Scientist: The target is a BrnT family toxin.

Target sequence: MELEWDETKRQWTLENRQLDFADVAFIDRASLVSEQDTRQDYGEVRFSSFAYLRGRLINFCWTPRAGGMRIFSMRKANDRERKKYQTR

Starting minibinder: QFKLKENGTYKYDDSIVTYLYDKEEGQISIASKDPKAIQKLFEELGIKLEPTPDLSEEEVEKLLGEPILEDEAVAATTKDGKKVDVVIQRDQ

The two are predicted to dock like this:
Amino acid sequence: MELEWDETKRQWTLENRQLDFADVAFIDRASLVSEQDTRQDYGEVRFSSFAYLRGRLINFCWTPRAGGMRIFSMRKANDRERKKYQTR
Amino acid sequence: QFKLKENGTYKYDDSIVTYLYDKEEGQISIASKDPKAIQKLFEELGIKLEPTPDLSEEEVEKLLGEPILEDEAVAATTKDGKKVDVVIQRDQ
């Protein structure tokens, strides 16, 4: 599976959130919960997913691409999202 | 009311704020160690966060008015529907 992203955005996220888009490859797949993001007309199908990465619940937004996925954003889940995740 | 700025680093008093407008997601990312500097950038951009079922008025006030003891990243929405991603970094 190949991952792609905007490199400027990856560097910003790494510097300011200490999260690397490339680490999507290392999420706990058993914890993965995804929803299709239909709040805007993106011209493509997009997903917002939650999963554990090294013990912390994170969110990442992505879309399918040939041979893999394109990552748009990655962040830590906030307190409300962690609570919703735990009561799913 | 929202005004774009060039991506980059801005200085407010003795604090720094990084700004990134993400056209691909229609999202604004803002990071600083000083919530007051974030608030000043919001004023220049014409942004005001609104309370939602997922982000109370108290939580909005904390993001913009109080130092946070741990690093936080919050996804929020402005009154005019813009997505804003705010990062507050712990003081060193």
């Amino acid at each position: 599976m190949e991952l792609e992203w905007d490199e400027t955005k990856r560097q910003w996220t790494l510097e300011n959130r200490q999260l690397d888009f490339a680490d999507v490859a290392f999420i706990d797949r058993a914890s993965l919960v995804s929803e299709q993001d239909t709040r805007q007309d993106y011209g493509e199908v997009r997903f917002s997913s939650f999963a554990y990465l090294r013990g912390r619940l994170i969110n990442f937004c992505w879309t399918p691409r040939a041979g893999g996925m394109r990552i748009f954003s990655m962040r830590k889940a906030n307190d409300r999202e962690r609570k919703k995740y735990q009561t799913r | 009311q929202f005004k774009l700025k060039e991506n980059g680093t801005y200085k407010y008093d003795d604090s720094i704020v990084t700004y990134l407008y993400d056209k691909e997601e229609g999202q604004i990312s803002i990071a600083s160690k000083d919530p007051k500097a974030i608030q000043k950038l919001f004023e220049e951009l014409g942004i005001k966060l609104e309370p939602t079922p997922d982000l109370s008025e108290e939580e909005v006030e904390k993001l913009l008015g109080e130092p946070i003891l741990e690093d936080e990243a919050v996804a929020a929405t402005t009154k005019d529907g813009k997505k804003v991603d705010v990062v507050i970094q712990r003081d060193q």

All structures and binding outcomes here are predictions from a model, not measurements.

The first mutant changes the binder by L20Q, E24M, A31L and D54E. How does it fare?

Colleague: Binder strand residues L20 and A31 lie against target W12 and reach target K9 and N16, respectively. Binder E24 and D54 make only glancing contact. The mutant ranks far worse, with no reliable bound arrangement. Disturbed packing around target W12 is a plausible cause.

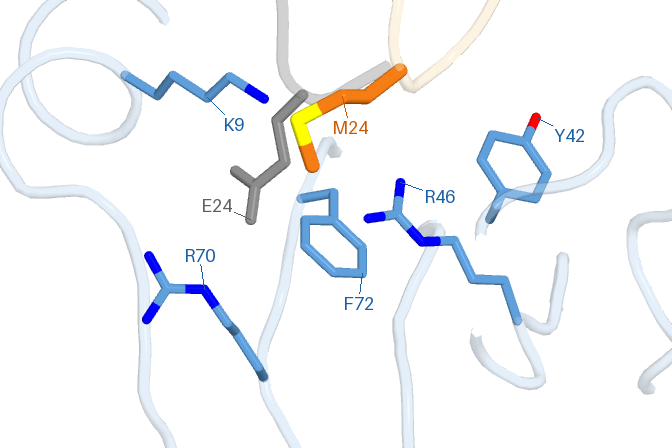
E24M near target K9, R46 and F72, with the old side chain gray, the new one orange and target residues blue. These views use one predicted model apiece and draw its polar contacts as dashes; the text counts only contacts that most of the models share.

Scientist: What about L20D, E24P, E25S and A73Y?

Colleague: Besides L20 and E24, this replaces binder loop residue E25, which rests on target F72, and A73, which grazes target R75. It is predicted to impair binding, and its placement is uncertain. Charged aspartate probably suits the ring of target W12 less than leucine does.

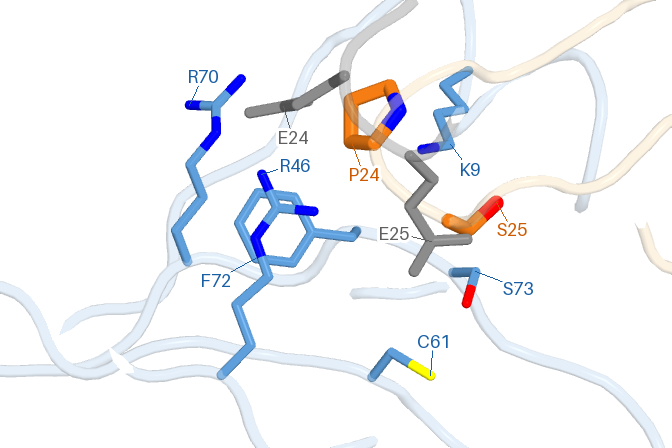
E25S and E24P beside target R46, R70 and F72.

Scientist: And E24F, E25D and D85S?

Colleague: Of these binder residues, only E25 has substantial contact, with target F72. The mutant ranks worse and cannot be placed with confidence. The shorter aspartate may fall short of that ring.

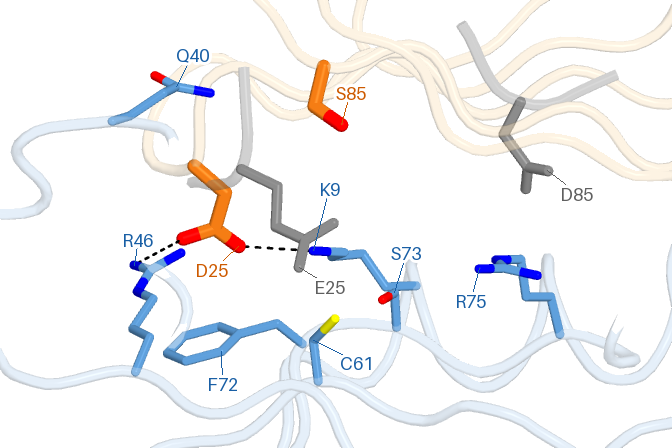
E25D and D85S with target Q40, R46 and F72.

Scientist: What happens with K5N, L20F, E25Y and V87I?

Colleague: Binder L20 meets target K9 and W12, E25 meets target F72, and V87, on the fifth strand, meets target R17. Binder K5 has no lasting contact. The predicted gain is large, and all four swaps enter the running best.

Binder F20 now also covers target T8. Binder Y25 lies against target R46 and F72, with a backbone hydrogen bond to target R46 and another hydrogen bond to target R70. Binder I87 adds a backbone hydrogen bond to target R17 and reaches target R75, while binder Q27 settles on target F72. The larger side chains probably cover the target's rings and long basic side chains better, though no swap is isolated.

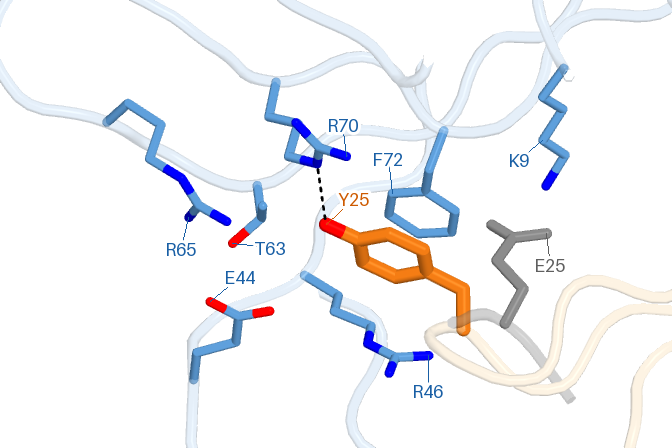
E25Y among target R46, R70 and F72.

Scientist: From there, how do Y19K, Y25R, S29G and D85G do?

Colleague: Binder Y25 holds the contacts just described, S29 rests on target W12, Y19 brushes it, and D85 now forms a salt bridge with target R39. A large loss is predicted, without a dependable complex. Target R46 and R70 may repel the incoming arginine.

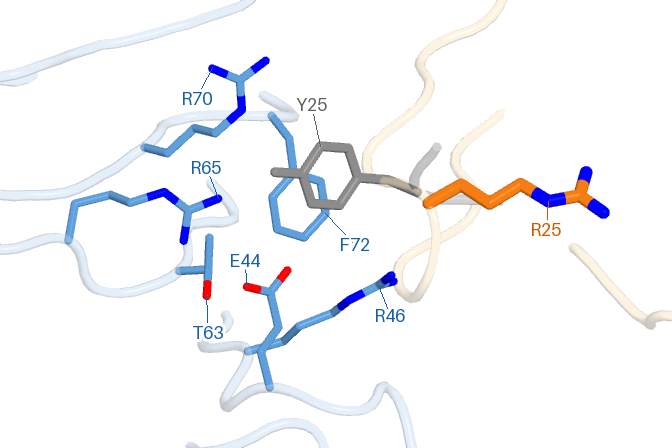
Y25R near target R46, R65 and R70.

Scientist: What about Y25W, Q27S and L55P?

Colleague: Binder Y25 and Q27 share target F72, Q27 hydrogen bonds to target K9, and L55 skims target R80. This ranks worse. Binder W25 keeps the packing and extends to target C61 and W62, but lacks the bond to target R70. Binder S27 still bonds to target K9 but leaves target F72. Tyrosine's hydroxyl may matter more than ring size, although contacts shift elsewhere too.

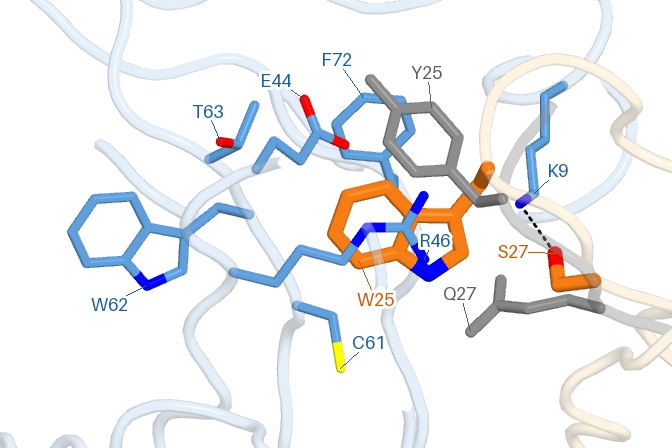
Y25W and Q27S with target K9, R46, W62 and F72.

Scientist: And T18G, S29V and Q89L?

Colleague: All sit on binder strands. T18 hydrogen bonds to target N16, S29 touches target W12, and Q89 hydrogen bonds to target R17 and leans on target K76. Predicted binding is greatly impaired, with no trustworthy placement. Removing polar groups near target R17 may contribute.

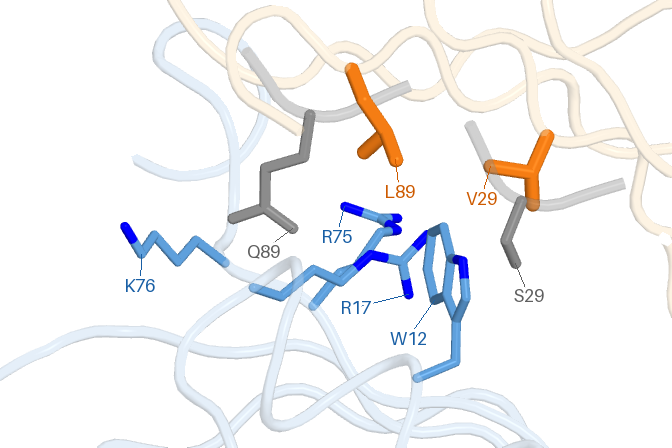
Q89L and S29V beside target W12, R17 and K76.

Scientist: How about T18E, E24R and I87L?

Colleague: Binder T18 bonds to target N16, E24 grazes target R46 and R70, and I87 fits against target R17 and R75. The mutant ranks far worse, and its contacts are unresolved. Arginine may meet repulsion, and leucine may suit the strand less than beta-branched valine or isoleucine.

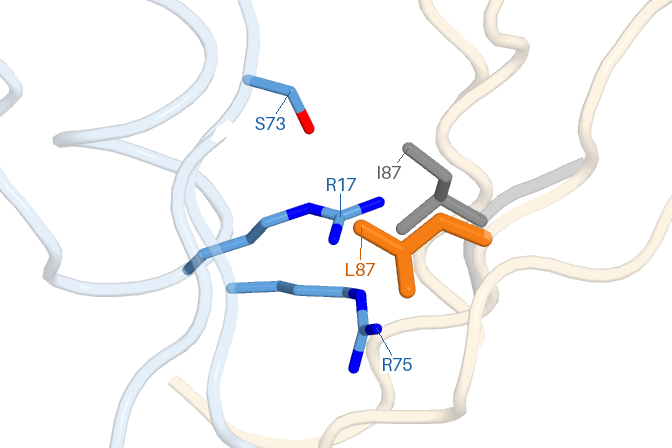
I87L near target R17, S73 and R75.

Scientist: What do D22N, E24L and D71M do?

Colleague: Binder D22, on the second strand, forms a salt bridge with target K9, while the other two hardly reach the target. They bring a large predicted loss and no convincing complex. Neutral asparagine cannot keep that charge pair, which may explain it.

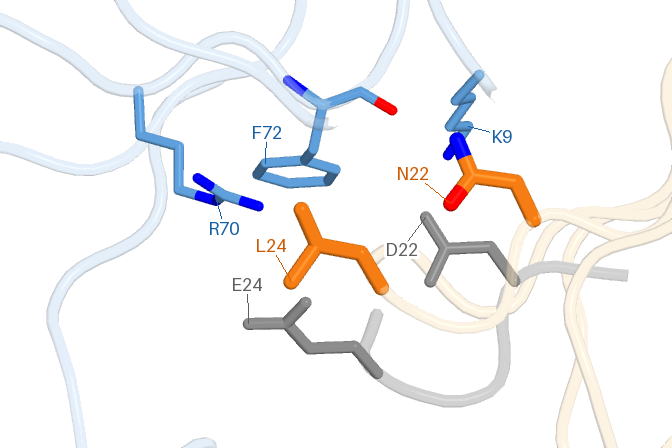
D22N and E24L with target K9, R70 and F72.

Scientist: And T18N, Q27E, L55I and E72Y?

Colleague: Binder T18 bonds to target N16, and Q27 contacts target K9 and F72. Binder E72 forms a salt bridge with target R80, which L55 just brushes. Binding is predicted to improve, so this becomes the running best.

Binder E27 gains a salt bridge to target K9 and a hydrogen bond to target S73. Binder N18 keeps the bond to target N16, and binder E59 takes over the pairing with target R80. Another acid beside the target's lysine plausibly helps, though the four swaps cannot be separated.

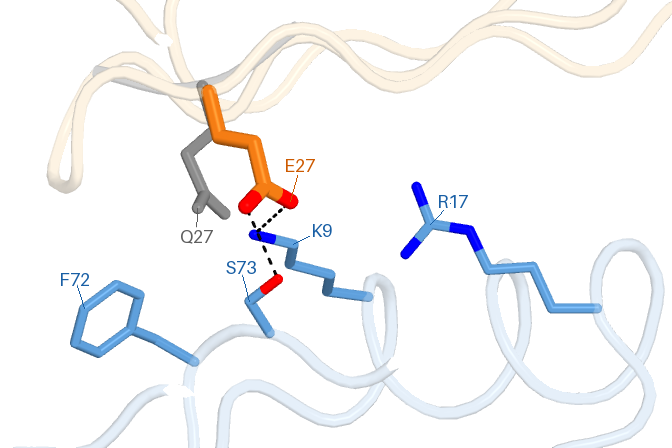
Q27E beside target K9, F72 and S73.

Scientist: What comes of E27W, Y72T and Q89L?

Colleague: Binder E27 has those new bonds, Y72 skims target N78, and Q89 bonds to target R17. The ranking is far worse, with no secure placement. Tryptophan and leucine probably cannot replace the polar interactions they remove.

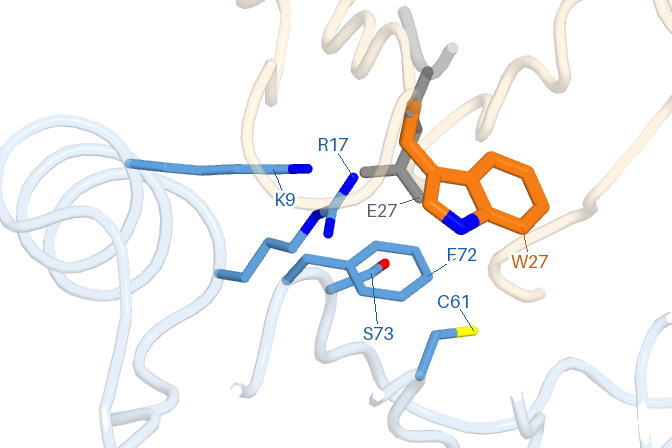
E27W near target K9, F72 and S73.

Scientist: How about F20D, D22V, S29W and K83Q?

Colleague: Binder F20, D22 and S29 together engage target T8, K9, W12 and R17, while binder K83 rests on target Q40. The predicted loss is large, and the bound geometry is unclear. Losing a ring and a salt bridge probably hurts, and the new tryptophan may crowd target W12.

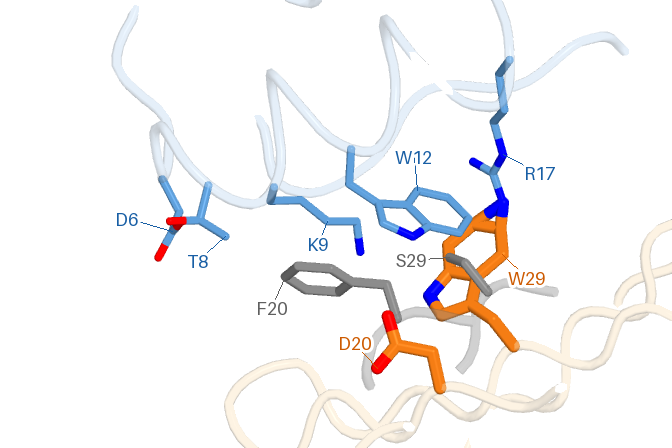
S29W and F20D with target K9, W12 and R17.

Scientist: And N18F, A31E and D71E?

Colleague: Binder N18 bonds to target N16, A31 nestles against target W12 and N16, and D71 grazes target N78. This ranks far worse and yields no reliable complex. A long, charged glutamate may fit poorly in alanine's space.

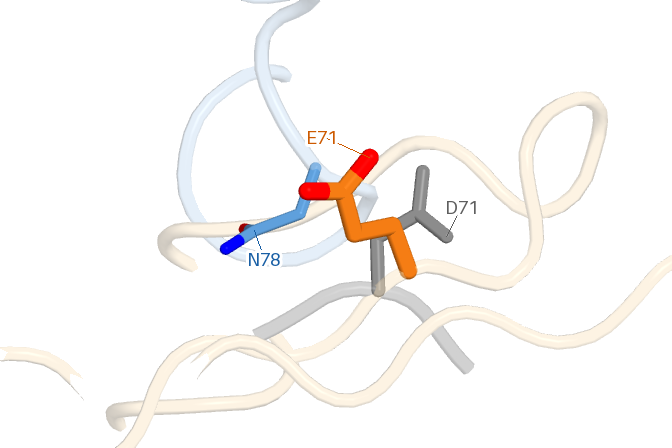
D71E beside target N78.

Scientist: What about F20E, Y25E and A73V?

Colleague: Binder F20 covers target T8, K9 and W12. Binder Y25 sits on target R46 and F72 and bonds to target R65 and R70, while A73 makes only light contact. Binding is predicted to be heavily impaired, with placement in doubt. Even near positive charges, glutamates seem poor substitutes for these rings.

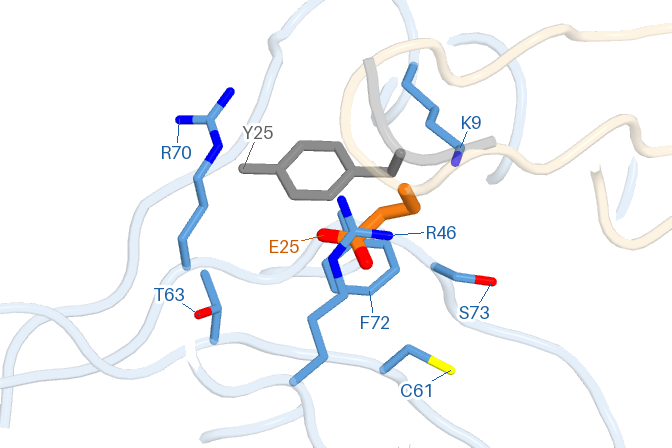
Y25E among target R46, R70 and F72.

Scientist: How do Y25G, S29V, A73N and Q89L compare?

Colleague: Along with binder Y25 and A73, this replaces S29 and Q89, which both hydrogen bond to target R17. It ranks far worse. Binder G25 retains only the backbone bond to target R46, and binder V29 and L89 touch target R17 without bonding. Binder E24 gains a salt bridge to target R70, apparently too little to offset the missing ring and hydrogen bonds.

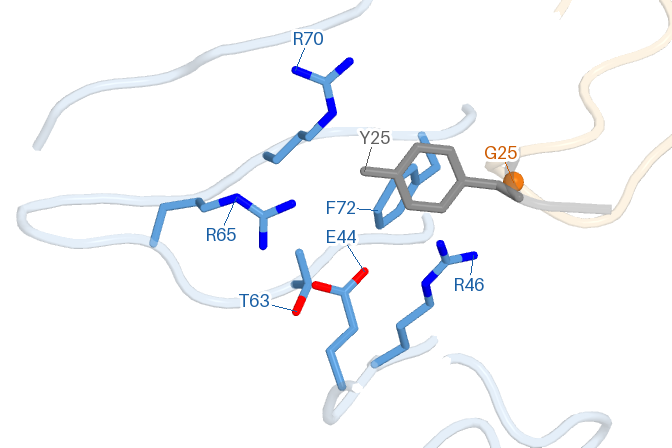
Y25G near target R46, R65, R70 and F72.

Scientist: And N7P, T52S and A73V?

Colleague: Binder loop residue N7 touches target W12, T52 has no steady partner, and A73, on the fourth strand, grazes target R75, N78 and E81. The mutant ranks better and becomes the running best. Binder P7 spans target T8 and W12, and V73 presses against target R75. The added nonpolar contact probably outweighs two lost links, binder N18 to target N16 and binder D54 to target K84. A73V also appears in a mutant that ranks far worse, so a group's outcome need not describe each member.

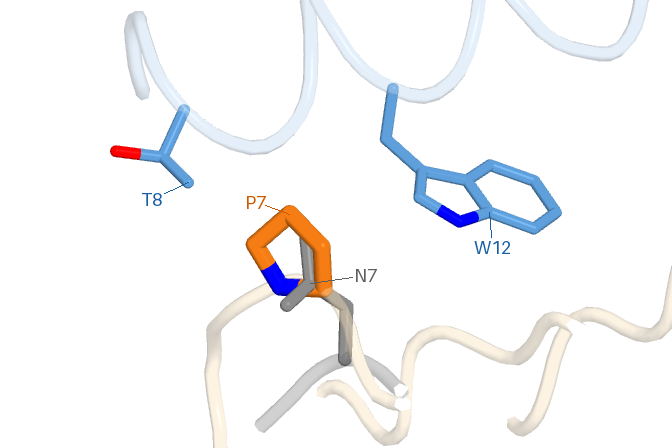
N7P beside target T8 and W12.

Scientist: What about E27H, K83T, Q89D and D91H?

Colleague: Binder E27 bonds to target K9 and S73, K83 rests on target Q40, Q89 now bonds to the backbone of target K76, and D91 is peripheral. A large loss is predicted. Binder H27 turns to target C61 and F72, T83 scarcely reaches target Q40, and D89 trades target K76 for a salt bridge with target R17. That new pair seemingly cannot repay the lost bonds.

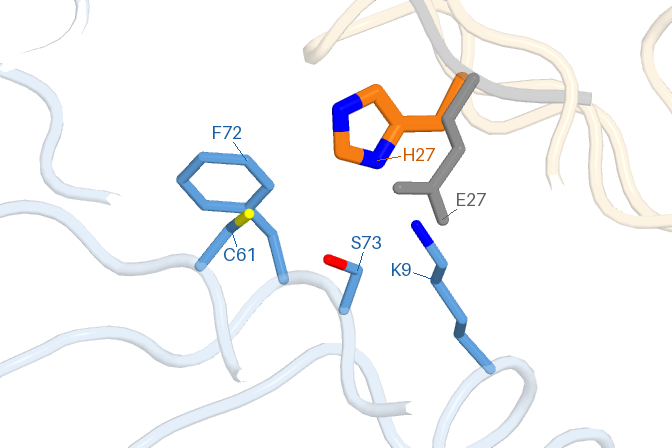
E27H with target K9, C61, F72 and S73.

Scientist: Which design is best overall?

Colleague: The one carrying K5N, N7P, T18N, L20F, E25Y, Q27E, T52S, L55I, E72Y, A73V and V87I. It ranks far better than the start, and its predicted interface is confident.

Final sequence: QFKLNEPGTYKYDDSIVNYFYDKEYGEISIASKDPKAIQKLFEELGIKLEPSPDISEEEVEKLLGEPILEDYVVAATTKDGKKVDVIIQRDQ

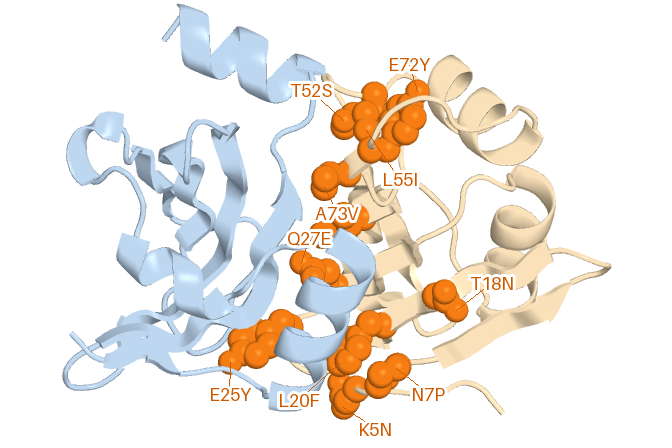
The whole final complex, with the target pale blue, the binder pale orange and side chains that differ from the start as orange spheres.

Scientist: What does this target want from a binder?

Colleague: The predictions favor nonpolar and aromatic cover on three patches. Around target W12, that means phenylalanine at binder position 20, proline at 7 and small side chains at 29 and 31. At target R46 and F72, it means tyrosine at binder position 25, which also hydrogen bonds to target R70. At target R75, it means beta-branched residues at binder positions 73 and 87.

They also favor well-placed polar partners: binder D22 and E27 for target K9, binder D85 for target R39, binder E59 for target R80, and binder S29 and Q89 for target R17 and K76.

Because the swaps come in groups, these preferences are inferences. The predictions argue against trading the rings at binder positions 20 and 25 for charged or tiny residues, removing the acids at 22 and 27, adding bulk at 29 or 31, and giving up the glutamine at 89.